# Designing an antibody Fv against a DUF4440 protein

The target was the DUF4440 domain-containing protein from a Blastocatellia bacterium.

Target sequence: MKSIFAAAALITVLSLCNLTDKLKPSANSNDRQTTTAEKENSEADREAVKNELMKLEKELTDASFAGDISVLARSIADDYVGTGADGSTQTKNQLLASTKPDKVTKSWTITDAQLVSLSKDSAVLTYVQTQLLRNGRTFRARITDTFVKRDGHWLIQAEQQTIMK

Starting Fv, numbered sequentially along each chain: VH: EVQLLESGGGLVQPGGSLRLSCAASGFTVGDYVMMWVRQAPGKGLEWVSGISAYGGGTVYADSVKGRFTISRDNSKNTLYLQMNSLRAEDTAVYYCAYDKYDVYTGYHEAIWGQGTMVTVSS VL: DIQMTQSPSTLSASVGDRVTITCRASQSVDDELAWYQQKPGKAPKLLIYKASSLQSGVPSRFSGSGSGTEFTLTISSLQPDDFATYYCQQELYGITFGQGTKVEIK

Here is the predicted structure of the unmutated complex.
Amino acid sequence: MKSIFAAAALITVLSLCNLTDKLKPSANSNDRQTTTAEKENSEADREAVKNELMKLEKELTDASFAGDISVLARSIADDYVGTGADGSTQTKNQLLASTKPDKVTKSWTITDAQLVSLSKDSAVLTYVQTQLLRNGRTFRARITDTFVKRDGHWLIQAEQQTIMK
Amino acid sequence: EVQLLESGGGLVQPGGSLRLSCAASGFTVGDYVMMWVRQAPGKGLEWVSGISAYGGGTVYADSVKGRFTISRDNSKNTLYLQMNSLRAEDTAVYYCAYDKYDVYTGYHEAIWGQGTMVTVSS
Amino acid sequence: DIQMTQSPSTLSASVGDRVTITCRASQSVDDELAWYQQKPGKAPKLLIYKASSLQSGVPSRFSGSGSGTEFTLTISSLQPDDFATYYCQQELYGITFGQGTKVEIK
């Protein structure tokens, strides 16, 4: 069983997927008051959080491919749930137990990053991850991460992936 | 139907250069993984290089890294292999190949050209 | 890197015989293993992909089995058209071919 971060590589070598499921839009609202100065500061703060979370995601992706369990354990919430494209679920312990150095992927990139929602102690980030495999094939997935802030630290609480053609 | 036609092989001295071409029909070279595989006379198959769909990511066998460059030109629907610093052990028939792979089913289709001969000798 | 070792290097068999060719990987390649047939002067032809899946248009007398490090190509009843060299190929950790097995028909 491959980790969620390495699950993208697992899916490139598996298995039955359904074309019939539709993605449901997630709803999250936190729109109260604004002033012009608060709106400008809020957008600057939002961009800063997006950049922080993208940096964390890149560090976790590197650690996952390297098999560095300690980095993952510090940044993944204990109540974590990962959901694969096949509808399977994965706990933090299952993710850590399945994390091993990746020998299949040559390189990877992240594109089309969007901070979908942001609150005081939660955030939702979506992006496209593209992996170049050693056999010349590519694998692409839309990934949606849910982050929670606990004790001043952002942790991944949930991750959903959808395979792209 | 899908067809691949290699050209550009020939006789060259050690240290020399050649560029191989692979003209494709029946599909667009940019949409699929393309690769080069060679076979020395009387020997087995050796994978040389691959190029990914979209974005031009490339992979090489250790034996050719730094000397060979795979590329493609979508406007001409053609795959290339630039071979520099050629050595006697590069003597082989060079095949280009189309690699259609379905990540969901694991289905694999490989279509090969007829090959072009490269001879490296003094 | 991954080494793929085939055995035997050459075999001779009569029409109608059951022929078995083995392929050993130096480390697990899961089921990412293909078998190719090559006749003299021709490009290789894909027979089996994903260790056991028969490619379209390939006669059902060909079958593949195995996973991990040990794989087998079987020809259940050898025909004259099956004279050829056979290659296994792993594609999990880059791409590596075995050295080939030449099948000679008596």

All structures and binding outcomes described here were predicted by computation, and none was measured in an experiment.

## CDR-L3 and the heavy-chain loops

The first design combined heavy-chain p.Val33Met and p.Tyr104Ile with light-chain p.Leu92Ile and p.Gly94Asp. Heavy-chain Val33 had rested against target Gly136 and Arg137, and Tyr104 against target Ile163. Light-chain Leu92 had contacted target Val104, while Gly94 had grazed target Arg134 and Asn135. The set was predicted to strengthen binding and was carried forward.

Met33 retained target Gly136, Ile104 moved to target Lys165, and Ile92 added target Ile4. Salt bridges formed from light-chain Asp94 to target Arg134 and from heavy-chain Asp102 to target Lys165. Pairing acids with this basic surface may have helped, but no substitution could be credited alone.

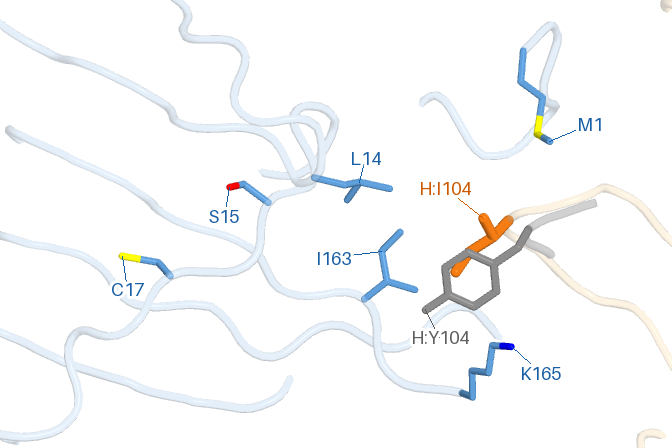
Heavy-chain p.Tyr104Ile, with the old side chain gray, the new one orange, and target residues including Ile163 and Lys165 blue. Each close-up shows one of several predicted models, with close polar atoms joined by dashes; the description keeps to bonds found in a majority of the models.

Heavy-chain p.Tyr54Leu replaced a CDR-H2 residue that had no lasting contact with the target. Predicted binding hardly changed, and the substitution was not kept. Leucine found no partner either. The heavy-chain Asp102 salt bridge disappeared, suggesting that it had contributed little.

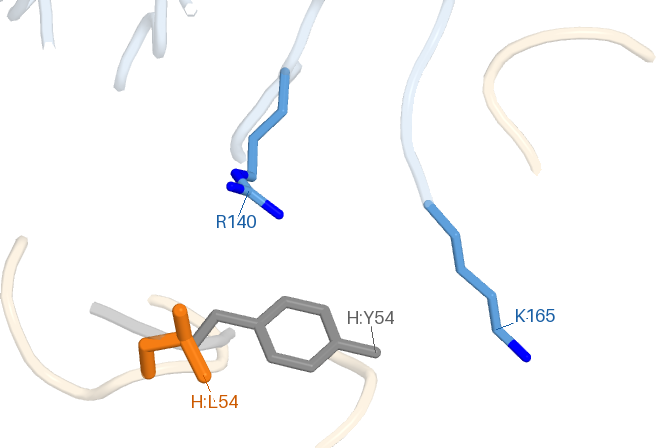
Heavy-chain p.Tyr54Leu with target Arg140 and Lys165.

Next, heavy-chain p.Tyr54Thr altered the same unengaged position, while light-chain p.Asp94Trp replaced the partner of target Arg134. This design was expected to be a much weaker binder than the best design so far, and could not be placed reliably on the target. Since position 54 had tolerated leucine, trading an acid for bulky tryptophan was the likelier cause.

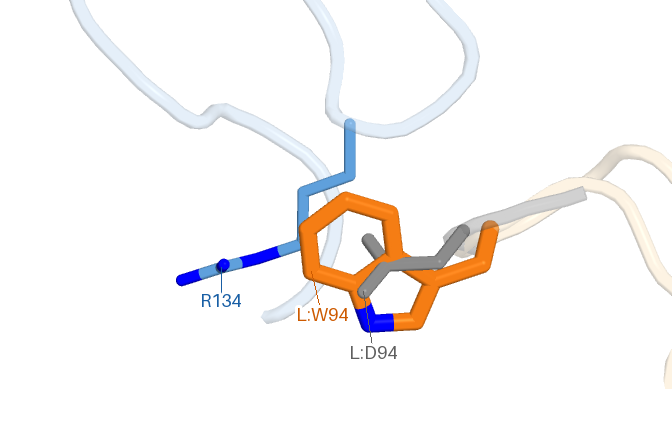
Light-chain p.Asp94Trp with target Arg134.

Light-chain p.Tyr93Asp changed a ring that lay against target Lys103, Val104 and Arg134. On its own, it was predicted to weaken binding greatly. No dependable bound arrangement emerged. Despite the nearby positive charges, a short carboxylate probably could not replace the ring's broad packing surface.

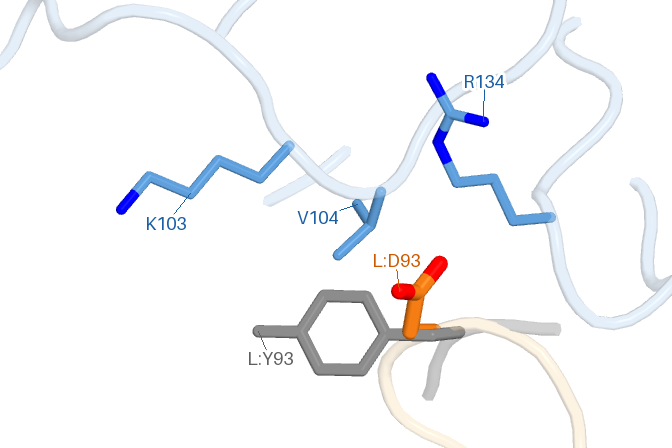
Light-chain p.Tyr93Asp with target Lys103, Val104 and Arg134.

Heavy-chain p.Gly56Asp, at a position without stable contacts, was paired with light-chain p.Ile95His, where isoleucine had leaned on target Asn135. The result was expected to be a stronger binder and became the best design so far.

His95 kept that packing and hydrogen-bonded to the Asn135 backbone, which an isoleucine side chain cannot do. Asp56 only brushed target Leu132. Light-chain Tyr93 gained a backbone hydrogen bond to target Asn135, and heavy-chain Met33 reached target Asn135 and Arg137. A closer fit around this loop plausibly outweighed packing lost elsewhere, although the substitutions were not separated.

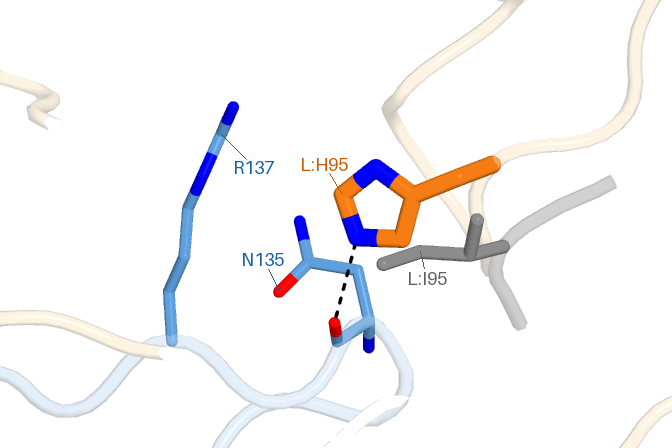
Light-chain p.Ile95His with target Asn135 and Arg137.

## CDR-L1, CDR-H1 and the flanks of CDR-H2

Heavy-chain p.Ile51Leu and p.Thr58Asn came with light-chain p.Asp31Ser and p.Glu32Tyr. Ile51, Asp31 and Glu32 had lightly touched target Gly136, Lys2 and Arg137, respectively, and the Thr58 backbone had hydrogen-bonded to target Lys106. Together they were predicted to weaken binding and were dropped.

Asn58 preserved the backbone bond, and Tyr32 reached target Ile4 and Phe5. However, heavy-chain Met33 lost target Asn135 and light-chain Ile92 lost target Val104. Contacts near the target's N-terminus apparently did not compensate.

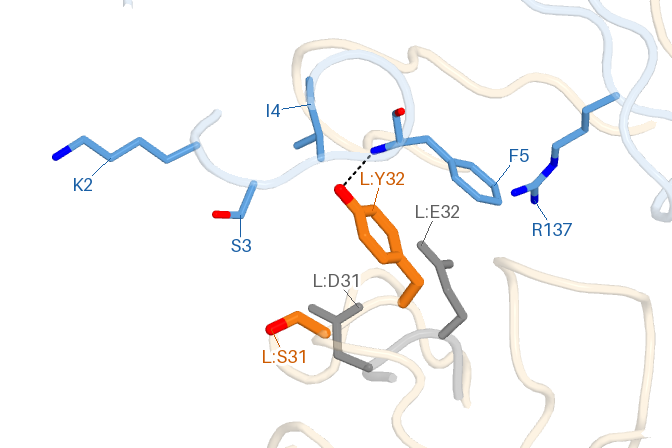
Light-chain p.Glu32Tyr and p.Asp31Ser with target Lys2, Ile4, Phe5 and Arg137.

Heavy-chain p.Val29Ile enlarged a CDR-H1 residue with no persistent target contact. The design was expected to bind about as well as before. Isoleucine also stayed out of the interface, and valine was retained.

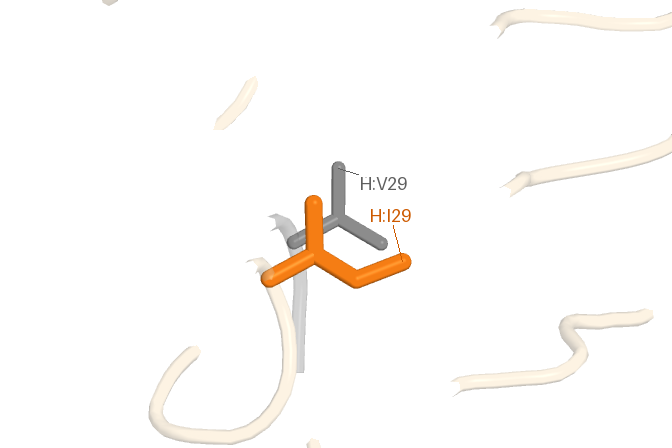
Heavy-chain p.Val29Ile, with no target residue close enough to draw.

Heavy-chain p.Val59Thr introduced a hydroxyl where valine had skimmed target Arg134, Asn135 and Gly136. It was predicted neither to strengthen nor to weaken binding and was not adopted. Threonine skimmed only Arg134, consistent with a marginal position tolerating a similar shape.

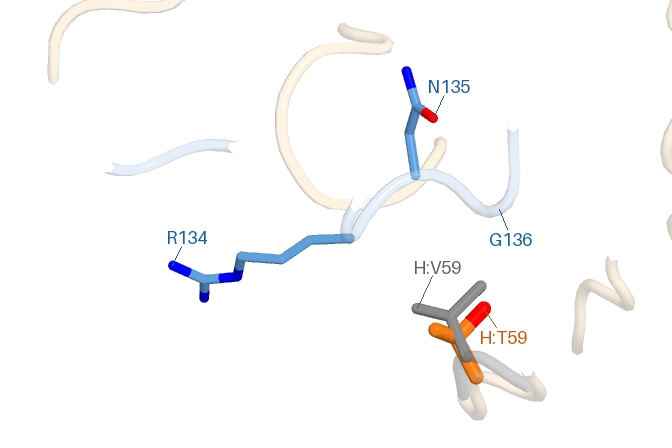
Heavy-chain p.Val59Thr with target Arg134, Asn135 and Gly136.

Heavy-chain p.Met33Val restored the starting residue where methionine had spanned target Asn135, Gly136 and Arg137. A weaker binder was expected, so methionine stayed. Valine met Gly136 and Arg137 but missed Asn135, suggesting that the longer, flexible side chain fitted this turn better.

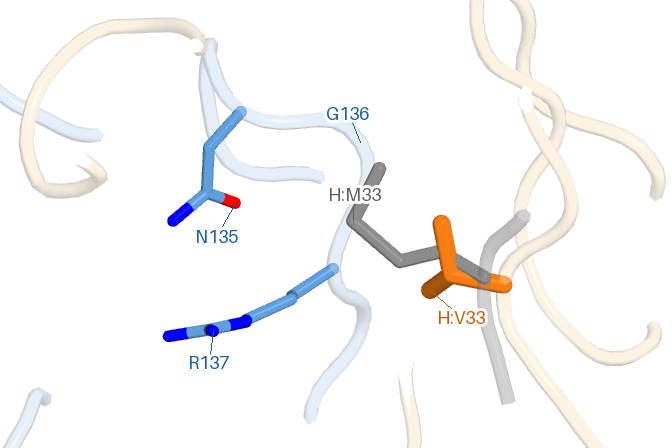
Heavy-chain p.Met33Val with target Asn135, Gly136 and Arg137.

## Around the tyrosines of CDR-H3 and CDR-L3

Heavy-chain p.Tyr101Ala removed a ring that lay on target Arg137 and Phe139. Predicted binding was essentially unchanged, and the substitution was set aside. Alanine still met Arg137, while heavy-chain Val103 and Ile104 picked up target Leu133 and Phe139, perhaps making up for the ring.

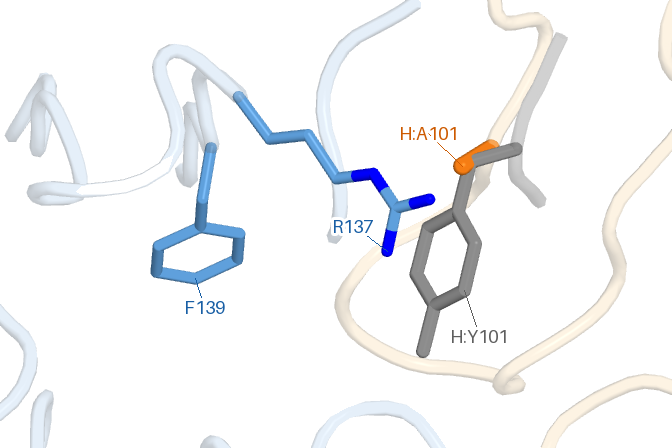
Heavy-chain p.Tyr101Ala with target Arg137 and Phe139.

Another design joined heavy-chain p.Ala53Met to light-chain p.Tyr93Val, p.Asp94Gly and p.His95Ala. Ala53 had grazed target Thr138, and Asp94 by now only grazed target Asn135. Tyr93 had covered target Lys103 and Val104 and, like His95, hydrogen-bonded to the Asn135 backbone. The combination was predicted to weaken binding sharply. Val93 and Gly94 engaged target Arg134, while Ala95 made no lasting contact. Losing the hold on Asn135 and the Lys103 loop was a likely explanation.

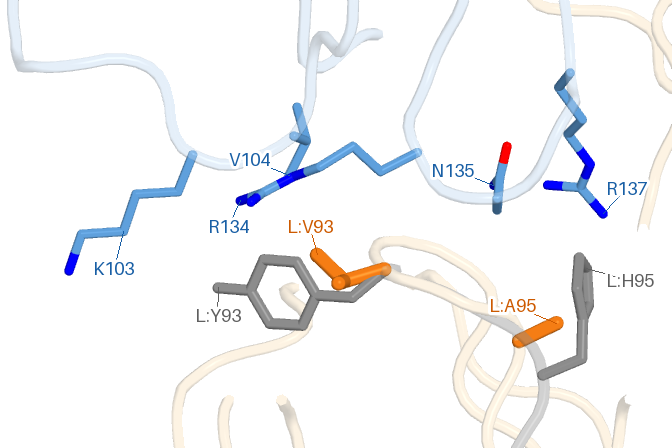
Light-chain p.Tyr93Val and p.His95Ala with target Lys103, Val104, Arg134 and Asn135.

Heavy-chain p.Tyr101Asp and p.His108Leu were then combined with light-chain p.Asp31Ser and p.Tyr93Leu. The tyrosines had made the contacts just described, while His108 and Asp31 had brushed target Arg137 and Lys2, respectively. This design was expected to be a weaker binder than the best design so far. Leu93 met only target Arg134, and Asp101 scarcely reached target Ile4 and Arg137. Losing light-chain Tyr93 was again a plausible cause, though not an isolated one.

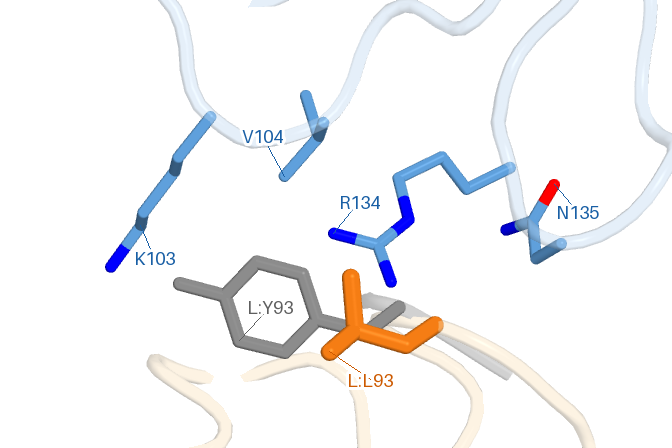
Light-chain p.Tyr93Leu with target Lys103, Val104, Arg134 and Asn135.

Light-chain p.Asp31Lys reversed a charge in glancing contact with target Lys2. Binding was predicted to stay about level, and aspartate remained. The new lysine had no regular partner, so charge here seemed unimportant.

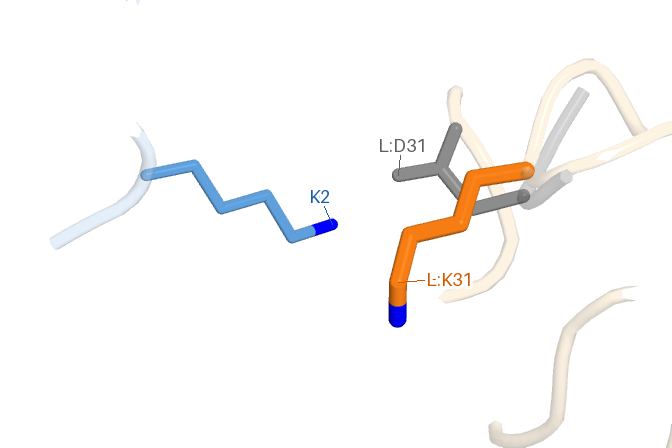
Light-chain p.Asp31Lys with target Lys2.

Heavy-chain p.Ser52Leu and p.Ile104Val accompanied light-chain p.Tyr93Asp and p.His95Tyr. Ser52 had skimmed target Leu132, Gly136 and Thr138, Ile104 had rested on target Ile163, and the light-chain pair had held target Lys103, Val104 and Asn135. A far weaker binder was expected. The complex could not be modelled with confidence, but p.Tyr93Asp, already damaging alone, may have been sufficient cause.

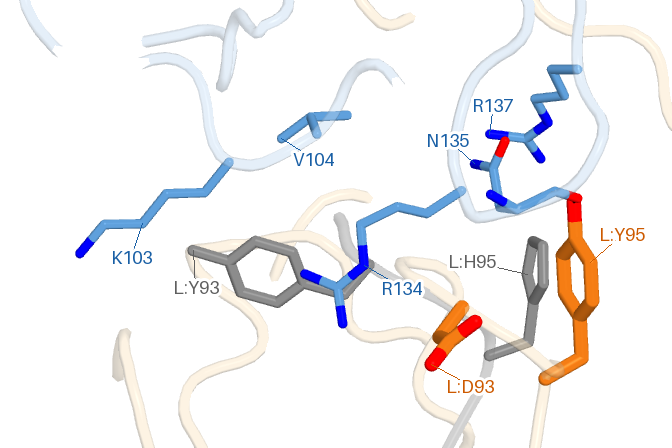
Light-chain p.Tyr93Asp and p.His95Tyr with target Lys103, Val104, Arg134 and Asn135.

## The tips of CDR-H2 and CDR-H3

Heavy-chain p.Gly57Asn added a side chain where glycine had just reached target Leu132. It was predicted to strengthen binding and was carried forward.

Asn57 nestled against target Leu132 and Gly136, hydrogen-bonding to target Lys106 and the backbones of Leu133 and Arg137. Heavy-chain Ser52, Tyr54 and Asp56 gained hydrogen bonds to target Gly136, Lys165 and Thr138, respectively, although heavy-chain Met33 lost target Asn135 and Arg137. An amide both donates and accepts hydrogen bonds, which probably suited the exposed backbone of these strands.

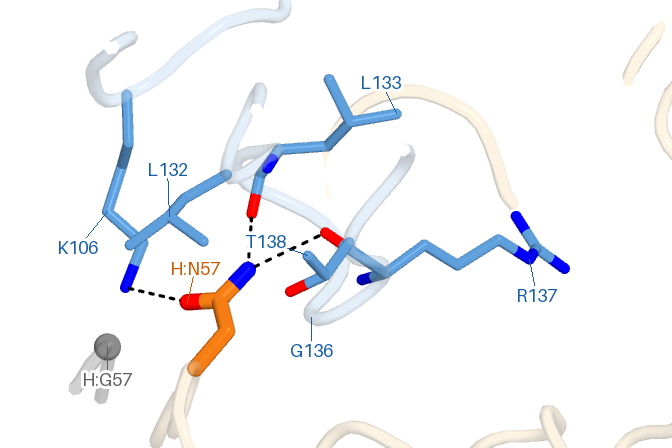
Heavy-chain p.Gly57Asn with target Lys106, Leu132, Leu133, Gly136 and Arg137.

The heavy-chain substitutions p.Asp31Gly, p.Asn57Pro, p.Tyr101Trp and p.Val103Ile followed. Asp31 had lacked a stable partner, Asn57 had made the bonds just described, Tyr101 had touched target Arg137 and Phe139, and Val103 target Phe139 and Ile163. The set was predicted to weaken binding and was discarded. The Fv shifted, and although Trp101 and Ile103 packed more widely, the recently gained CDR-H2 hydrogen bonds vanished. Proline, which cannot donate such bonds, was a likely contributor.

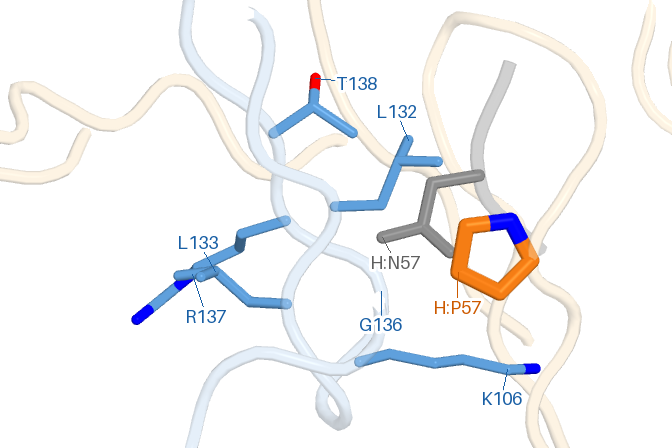
Heavy-chain p.Asn57Pro with target Lys106, Leu132, Leu133, Gly136 and Arg137.

Heavy-chain p.Asp56Asn and p.Ile104Arg replaced, respectively, a hydrogen-bond partner of target Thr138 and a side chain now lying against target Asp86. This design was expected to be a much weaker binder. With no trustworthy bound structure, contacts could not explain why. Both substitutions made the Fv more positive, which may have suited the basic surface poorly.

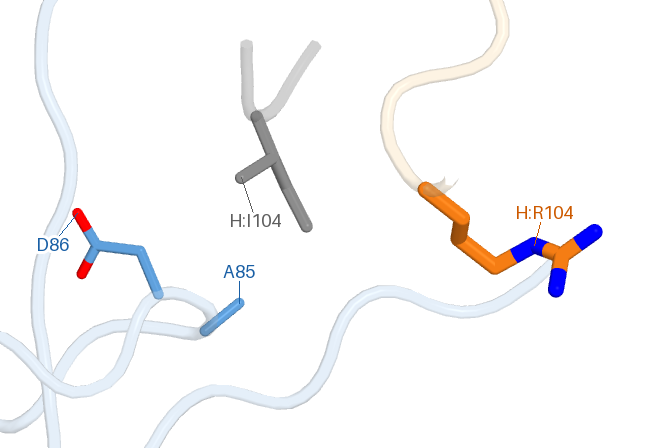
Heavy-chain p.Ile104Arg, laid onto the earlier design's pose, with target Ala85 and Asp86.

## The interface as a whole

The best design overall carried heavy-chain p.Val33Met, p.Gly56Asp, p.Gly57Asn and p.Tyr104Ile with light-chain p.Leu92Ile, p.Gly94Asp and p.Ile95His. It was expected to be a far stronger binder than the starting Fv, and its interface was modelled with confidence.

Final sequence: VH: EVQLLESGGGLVQPGGSLRLSCAASGFTVGDYMMMWVRQAPGKGLEWVSGISAYGDNTVYADSVKGRFTISRDNSKNTLYLQMNSLRAEDTAVYYCAYDKYDVITGYHEAIWGQGTMVTVSS VL: DIQMTQSPSTLSASVGDRVTITCRASQSVDDELAWYQQKPGKAPKLLIYKASSLQSGVPSRFSGSGSGTEFTLTISSLQPDDFATYYCQQEIYDHTFGQGTKVEIK

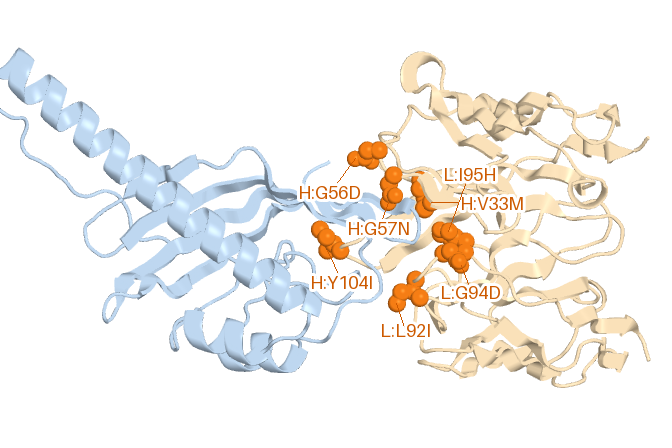
The final complex, with the target pale blue, the binder pale orange and the substituted side chains as orange spheres.

The predictions favored a binder that gripped target Leu132 to Phe139, especially its backbone. Single substitutions supported a small amide at heavy-chain 57, a long flexible side chain at heavy-chain 33 and tyrosine at light-chain 93. Less direct evidence supported a hydrogen-bonding histidine at light-chain 95, aspartates at heavy-chain 56 and light-chain 94, and aliphatic residues at heavy-chain 104 and light-chain 92. Heavy-chain Asp99 and light-chain Glu91, never varied, formed salt bridges with target Arg137.

The predictions disfavored replacing light-chain Tyr93, most clearly with aspartate. They also cautioned against tryptophan at light-chain 94, proline at heavy-chain 57 and a more positive charge at heavy-chain 56 and 104, although these appeared only in combinations. Single substitutions at heavy-chain 29, 54, 59 and 101 and light-chain 31 made little predicted difference.